# Side-chain swaps in a minibinder for tRNA-specific adenosine deaminase 2

The target was tRNA-specific adenosine deaminase 2, from Boreoeutheria.

Target sequence: MEAKAACTEAAGRSCVVSAEETEKWMEEAMRMAKEALENTEVPVGCLMVYKSEVVGKGRNEVNQTKNATRHAEMVAIDQVLDWCRRSGQSPSAVLEHTVLYVTVEPCIMCAAALRLMKIPLVVYGCQNERFGGCGSVLNIASADLPNTGRPFQCIPGYRAEEAVELLKTFYKQENPNAPKSKVRKKECQKS

Starting binder: GSRMAEGFIKFLKLELKREKNENIKHAIRFIIIISEYIKNMEYADEYVEQLMALYKYMVKLYQ

In silico complex, binder last:
Amino acid sequence: MEAKAACTEAAGRSCVVSAEETEKWMEEAMRMAKEALENTEVPVGCLMVYKSEVVGKGRNEVNQTKNATRHAEMVAIDQVLDWCRRSGQSPSAVLEHTVLYVTVEPCIMCAAALRLMKIPLVVYGCQNERFGGCGSVLNIASADLPNTGRPFQCIPGYRAEEAVELLKTFYKQENPNAPKSKVRKKECQKS
Amino acid sequence: GSRMAEGFIKFLKLELKREKNENIKHAIRFIIIISEYIKNMEYADEYVEQLMALYKYMVKLYQ
Repeated sequence: MEAKAACTEAAGRSCVVSAEETEKWMEEAMRMAKEALENTEVPVGCLMVYKSEVVGKGRNEVNQTKNATRHAEMVAIDQVLDWCRRSGQSPSAVLEHTVLYVTVEPCIMCAAALRLMKIPLVVYGCQNERFGGCGSVLNIASADLPNTGRPFQCIPGYRAEEAVELLKTFYKQENPNAPKSKVRKKECQKS
Repeated sequence: GSRMAEGFIKFLKLELKREKNENIKHAIRFIIIISEYIKNMEYADEYVEQLMALYKYMVKLYQ
């Protein structure tokens, strides 16, 4: 049996990952999303994998940190940077050969960060219709914008229905949390 | 268009002129482009808040 080629080659922006390895990493990302749900966070989990090693993990920390910008992907990027510092490796050399596995389509902020960091491949679960930067609102991953980071490939749809169900569960829990503010009286108009 | 988006774009263009770090300049140029695309969208203000957060993150990263 032939060993599959590593997906971390940057030339031509093509990456290859085995279906078997993808299912493995998406299973772990989904487990992290479930942990986020159990901790009253938006259920998004992700892994950054470099040469078959997890070099960063993230789940949403928005409620914990009171910082709306702490999405799973941004947490994971910070961990990769820390891993590089501890291991004496160049961040650019590691990130440019790292695959992101995430349960929900990256938002505009995260997609832009990923493109600037030159991550070559993102595997994701369900769509992010309202905020998605990998095809739903904008396609930052593949946009033809010269001299703006490096476009990246996306492989969508892995366990998407399961990821959607986690999100639905989270938003049901938020509704029974009672009025967190009186502004909620206008919530019916938003949907 | 969103007044927040227009103000942010103007701010970024001024910051780009004075910025010396090439990685931060690269991020600013990219964020301006994205901001121009989203400024007339329904949820533009929320997208701008995300892009403002990205700008602050990139500046801190390369300080």

Every structure and binding verdict here came from a computed prediction, not a measurement.

## 1. Y47D

In the Y47D variant, the predicted bond with the target was far weaker than in the starting design, which remained the reference for comparison. On the binder's third helix, Y47 had rested against target I108, F131 and V137 and hydrogen-bonded to the backbone of R130. Aspartate only grazed I108 and F131, and binder M41, Q50 and L51 also lost contacts. A short, charged side chain probably could not cover this greasy patch.

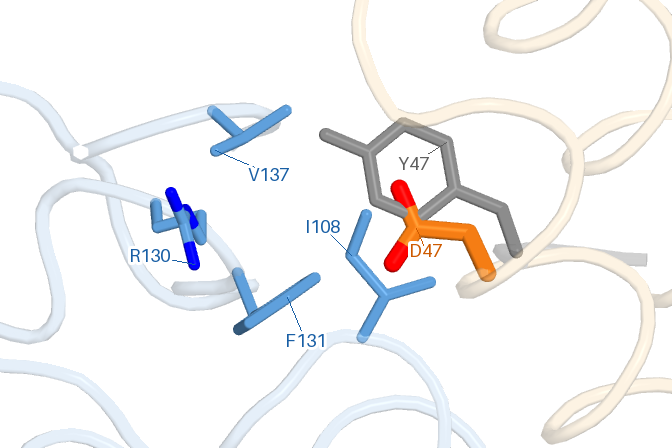
Y47D, with the old side chain in gray, the new one in orange, and target I108, R130, F131 and V137 in blue. Only one of the repeated predictions is pictured each time, with dashes for its possible hydrogen bonds; the text goes by what most predictions agree on, which may be fewer bonds.

## 2. M58P

The M58P variant was assessed next, and its computed binding was far weaker than that of the reference. Late in the third helix, methionine had lain against target L116 and M117, whereas proline made no lasting contact. Proline also lacks the backbone hydrogen that a helix uses for bonding, so local strain may have added to the loss of hydrophobic contact.

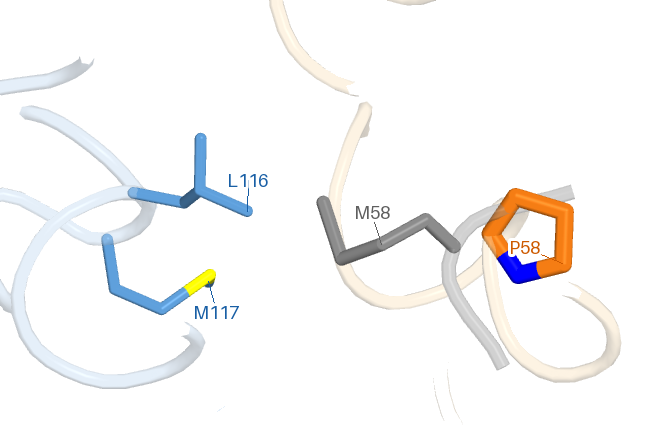
M58P beside target L116 and M117.

## 3. I34F

I34F yielded a binder predicted to grip the target far less firmly than the reference did. On the second helix, I34 had touched target I140, and phenylalanine reached L145 as well. In the binder's loop, however, M41 let go of target V137 and L138, and Y43 of R130. The larger ring may have wedged that loop away, costing more than it gained.

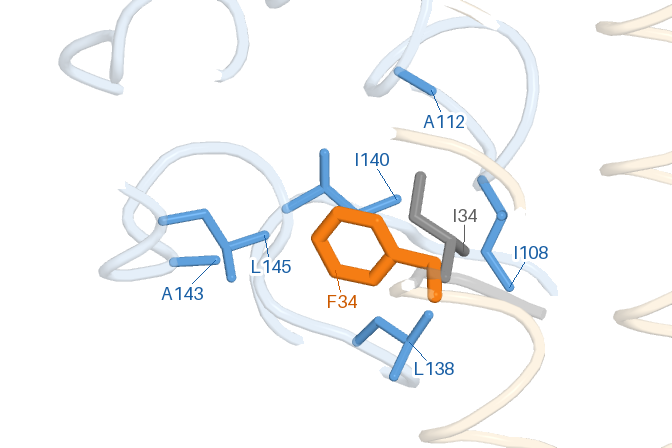
I34F among target I108, A112, L138, I140, A143 and L145.

## 4. A53Y

Where A53Y was made, the binder's predicted affinity climbed sharply. The alanine, on the third helix, had scarcely reached target T69 and M109, while tyrosine settled against A68 and T69. The ring probably filled space that a methyl group had left open, and no contacts were lost elsewhere. This design became the reference, and A53Y was carried forward.

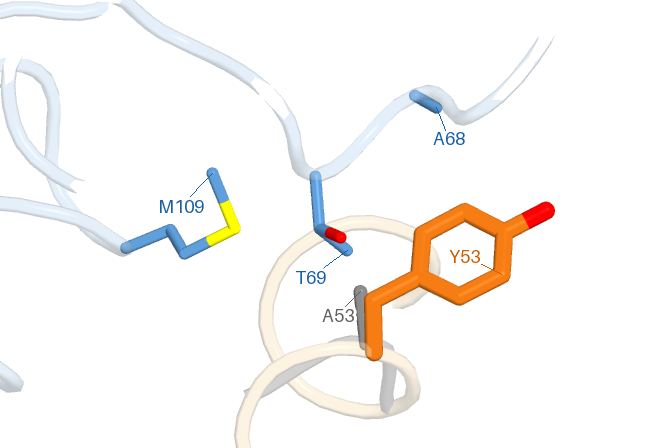
A53Y with target A68, T69 and M109.

## 5. E46D

In the E46D variant, the modelled bond was about as strong as in the reference. On the third helix, E46 had formed a salt bridge with target R130 and leaned on F131. The shorter aspartate retained only the F131 contact. The bridge apparently added little, as often happens when water competes for charged groups. The swap was not kept.

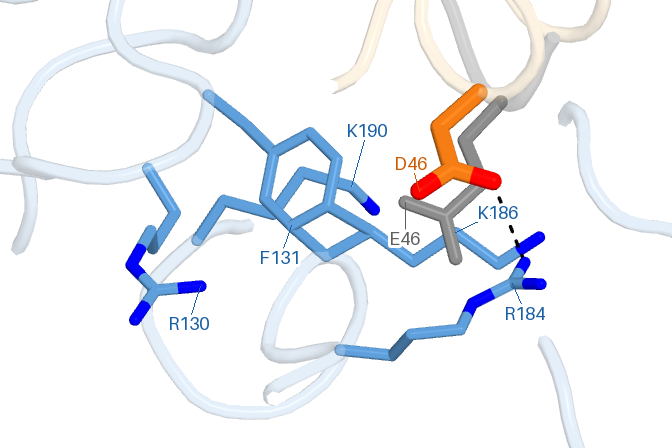
E46D with target residues including R130 and F131.

## 6. E46N/Y47F

For E46N/Y47F, predicted binding was on par with that of the reference, which stayed unchanged. Asparagine gave up the glutamate's contacts with target R130 and F131. Phenylalanine still covered target I108 and F131 but lost V137 and, lacking a hydroxyl, the hydrogen bond to the R130 backbone. Set beside Y47D, this suggested that the ring mattered more than the hydroxyl, although Y47F was not tested alone.

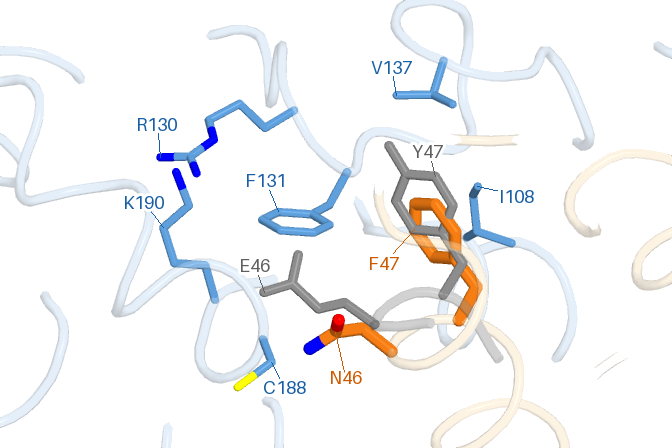
E46N/Y47F with target residues including I108, R130, F131 and V137.

## 7. E49Y

E49Y gave a binder expected to hold the target about as firmly as the reference. Neither glutamate nor tyrosine engaged the target consistently from this third-helix position. Elsewhere, binder A27 met target L116 and binder L61 met L81, without evident benefit. An added ring seemed to offer little without a surface to lie on, and E49 was retained.

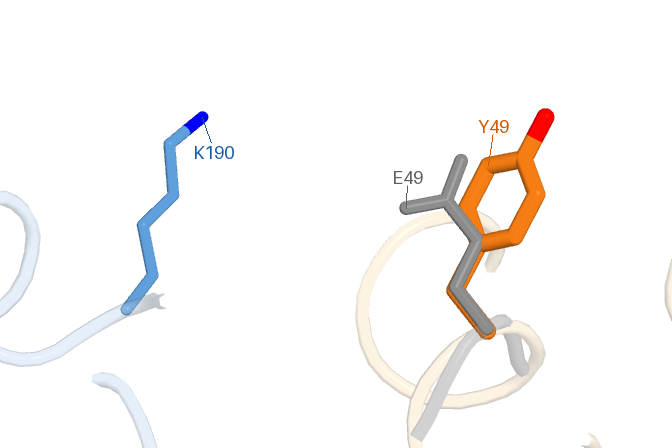
E49Y shown with target K190.

## 8. I38E

With I38E, the binder's computed affinity fell steeply. I38, on the second helix, had nestled against target L138, which glutamate merely brushed. A leucine side chain offers a carboxylate neither an opposite charge nor a hydrogen bond, so the swap probably traded a well-fitted hydrophobic contact for a group better off in water.

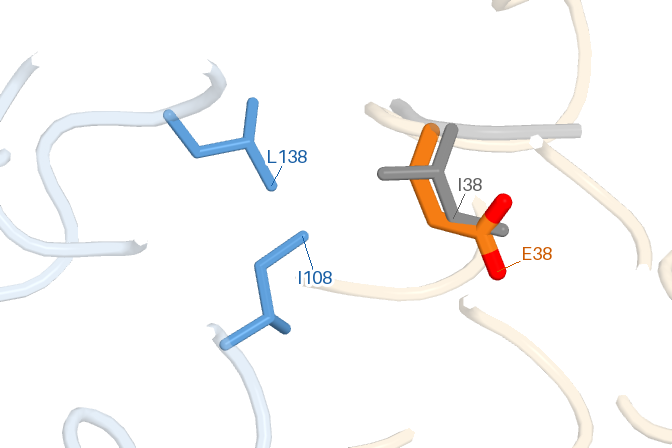
I38E beside target I108 and L138.

## 9. I33A

In the I33A variant, the predicted bond with the target was much weaker than in the reference. I33 had extended from the second helix to L145 in a target loop, and alanine fell almost out of reach. The missing nonpolar bulk was the likely cause, and a new contact between binder L61 and target L81 did not make up for it.

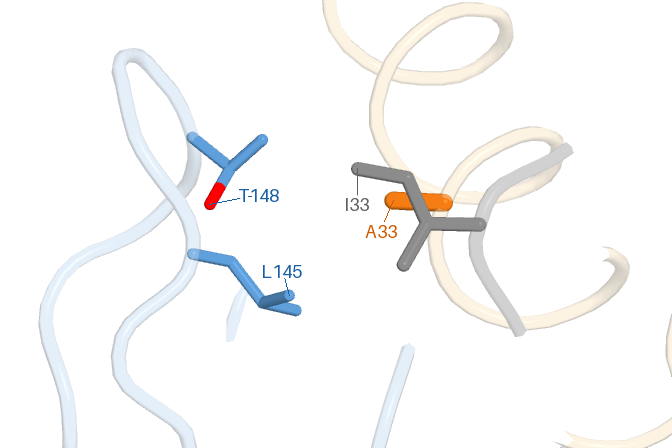
I33A with target L145 and T148.

## 10. Q50L/Y57L

When Q50L/Y57L was assessed, its modelled binding roughly matched that of the reference. Both swaps lay on the third helix. Q50 had touched target M109, and leucine added T69, H71 and M74. Y57 had contacted target M74 and D78, hydrogen-bonding to the latter, whereas L57 met L81 and M117.

The binder also shifted on the target: its A27, Y37 and Y43 gained contacts while I33, I34 and I38 lost theirs. Gains and losses may have cancelled, and neither swap was kept.

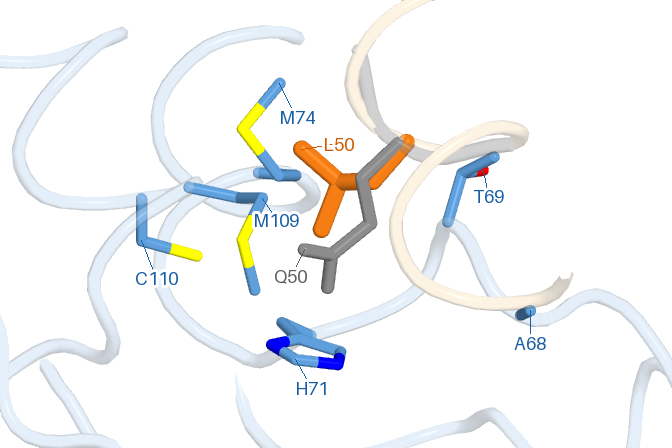
Q50L, with the old binder overlaid on the new pose, among target A68, T69, H71, M74, M109 and C110.

## 11. Y43E/L51I

Y43E/L51I produced a binder predicted to grip far less firmly than the reference. In the binder's loop, Y43 had lain against target R130, and glutamate formed a salt bridge with it instead. On the third helix, L51 had only skimmed target I108, and isoleucine skimmed I108 and M109. Binder Y53 also parted from target A68. The charge pair may have been a poor substitute for the ring, or the β-branched isoleucine may have disturbed the helix; the two effects could not be separated.

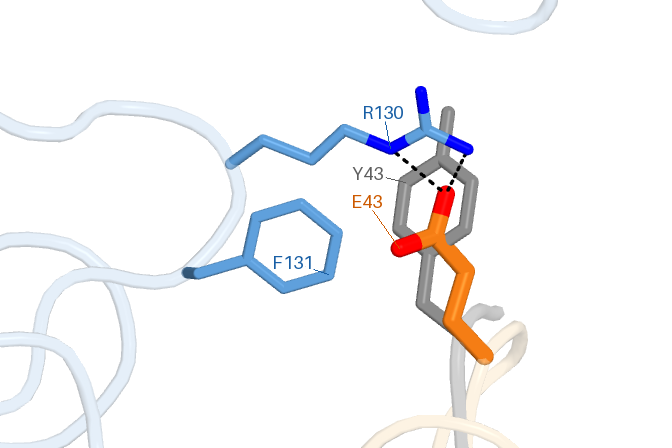
Y43E beside target R130 and F131.

## 12. I38M

Where I38M was made, predicted affinity dropped sharply. Methionine made only glancing contact with target L138, where isoleucine had sat snugly, and binder Y57 lost its packing against target D78. Since both glutamate and methionine fared badly, charge alone could not explain the sensitivity of position 38. The compact, branched shape of isoleucine probably mattered.

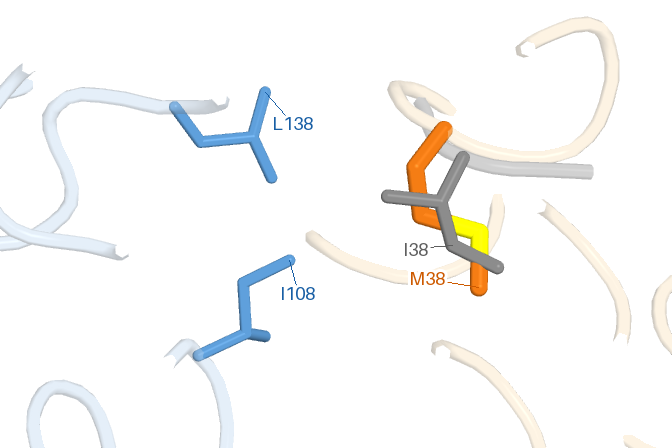
I38M beside target I108 and L138.

## 13. F30L/Q50M

In the F30L/Q50M variant, the computed bond with the target was stronger than in the reference. On the second helix, leucine kept the phenylalanine's contacts with target A112, R115, L116 and T148 but released I140 and L145. Methionine at 50 stayed on target M109 and added F131. Binder A27 also gained target L116, R29 gained N147, and Y53 formed a hydrogen bond to R70.

Methionine plausibly suited its nonpolar neighbours better than glutamine, and the smaller leucine may have let its helix settle, but neither swap was tested alone. Both joined A53Y in the new reference.

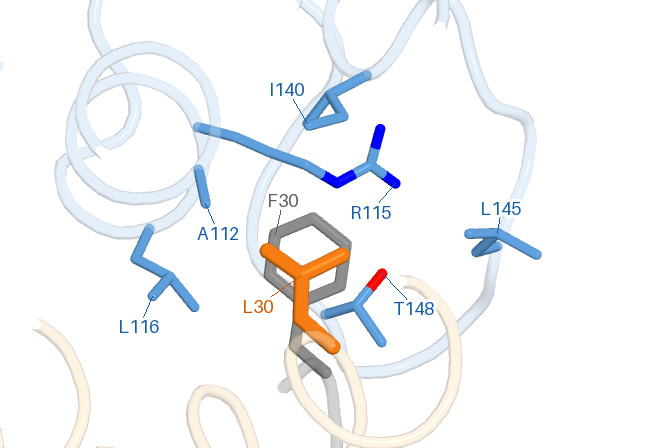
F30L among target A112, R115, L116, I140, L145 and T148.

## 14. L51F/L54E

For L51F/L54E, predicted binding was weaker than that of the reference. On the third helix, phenylalanine turned a marginal contact with target I108 into fuller ones with I108 and M109. L54 had covered target A112 and A113, but glutamate kept only A113. Binder H26 and M58 gained contacts, while I38, Y47 and M50 lost some. Placing a charge against a nonpolar helix face may have outweighed the gains, though the bulky ring could also have been responsible.

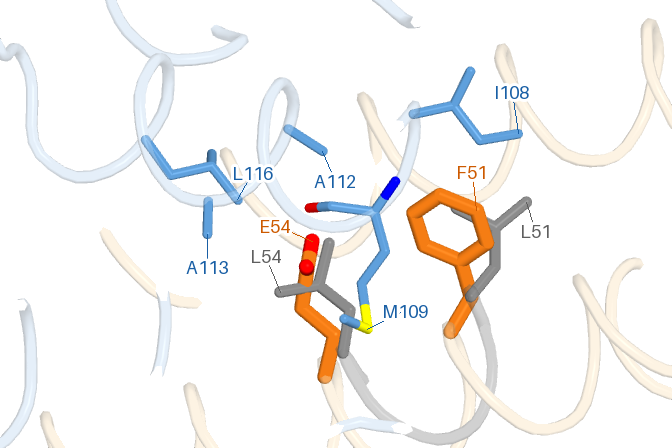
L51F/L54E with target I108, M109, A112, A113 and L116.

## 15. E46W/Y47W

E46W/Y47W yielded a binder expected to grip about as firmly as the reference. W46 touched target F131, as glutamate had. W47 stayed on target I108 and F131 but lost V137 and the hydrogen bond to the R130 backbone. Elsewhere, binder H26 and R29 gained hydrogen bonds to the target backbone, while I38, M41 and M50 lost contacts. Position 47 again seemed to tolerate a different aromatic ring, but the extra bulk brought no net gain and neither swap was kept.

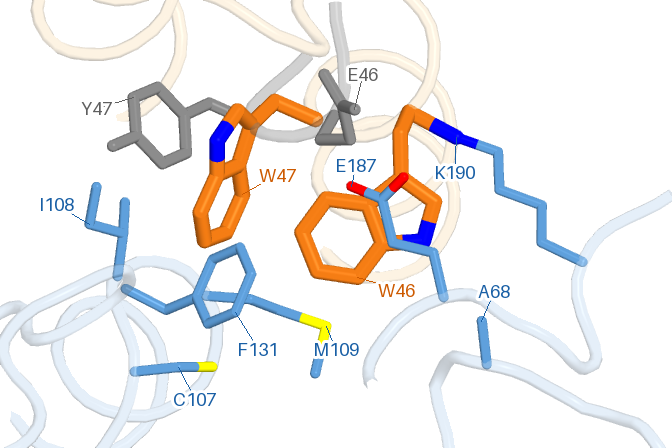
E46W/Y47W with target residues including C107, I108, M109 and F131.

## What the predictions favored

The best design carried F30L/Q50M/A53Y. It was predicted to bind far better than the start, and its interface was modelled with confidence.

Final binder: GSRMAEGFIKFLKLELKREKNENIKHAIRLIIIISEYIKNMEYADEYVEMLMYLYKYMVKLYQ

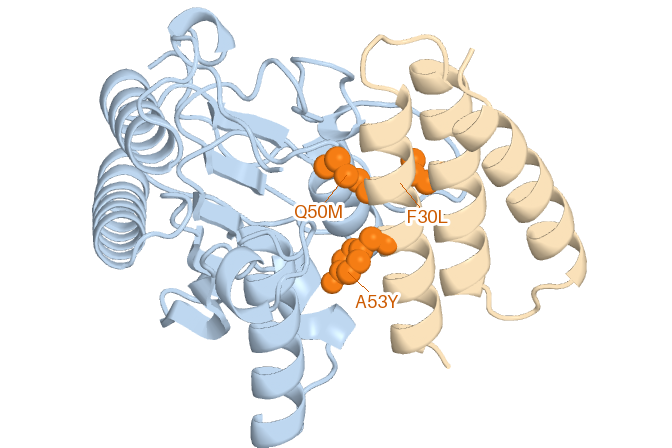
The final complex, with the target in pale blue, the binder in pale orange and the side chains of F30L/Q50M/A53Y as orange spheres.

The predictions favored a largely hydrophobic face spread over the binder's second and third helices. On the second, isoleucines at 33, 34 and 38 met target L145, I140 and L138, respectively. On the third, the preference was for an aromatic ring at 47 over target I108 and F131, tyrosine at 53 beside T69, and methionine at 58 against L116 and M117. Leucine at 30, near target A112 and L116, and methionine at 50, against M109 and F131, were favored as a pair. Support for keeping binder Y43 and L54 was less direct, coming only from double swaps, while positions 46 and 49 tolerated change.

The predictions argued against putting acidic side chains on nonpolar patches or proline in the third helix, and against counting on a salt bridge to target R130. Even among nonpolar residues they favored a particular fit, so the swaps to avoid included shrinking binder I33, enlarging I34 and replacing I38 with an unbranched chain.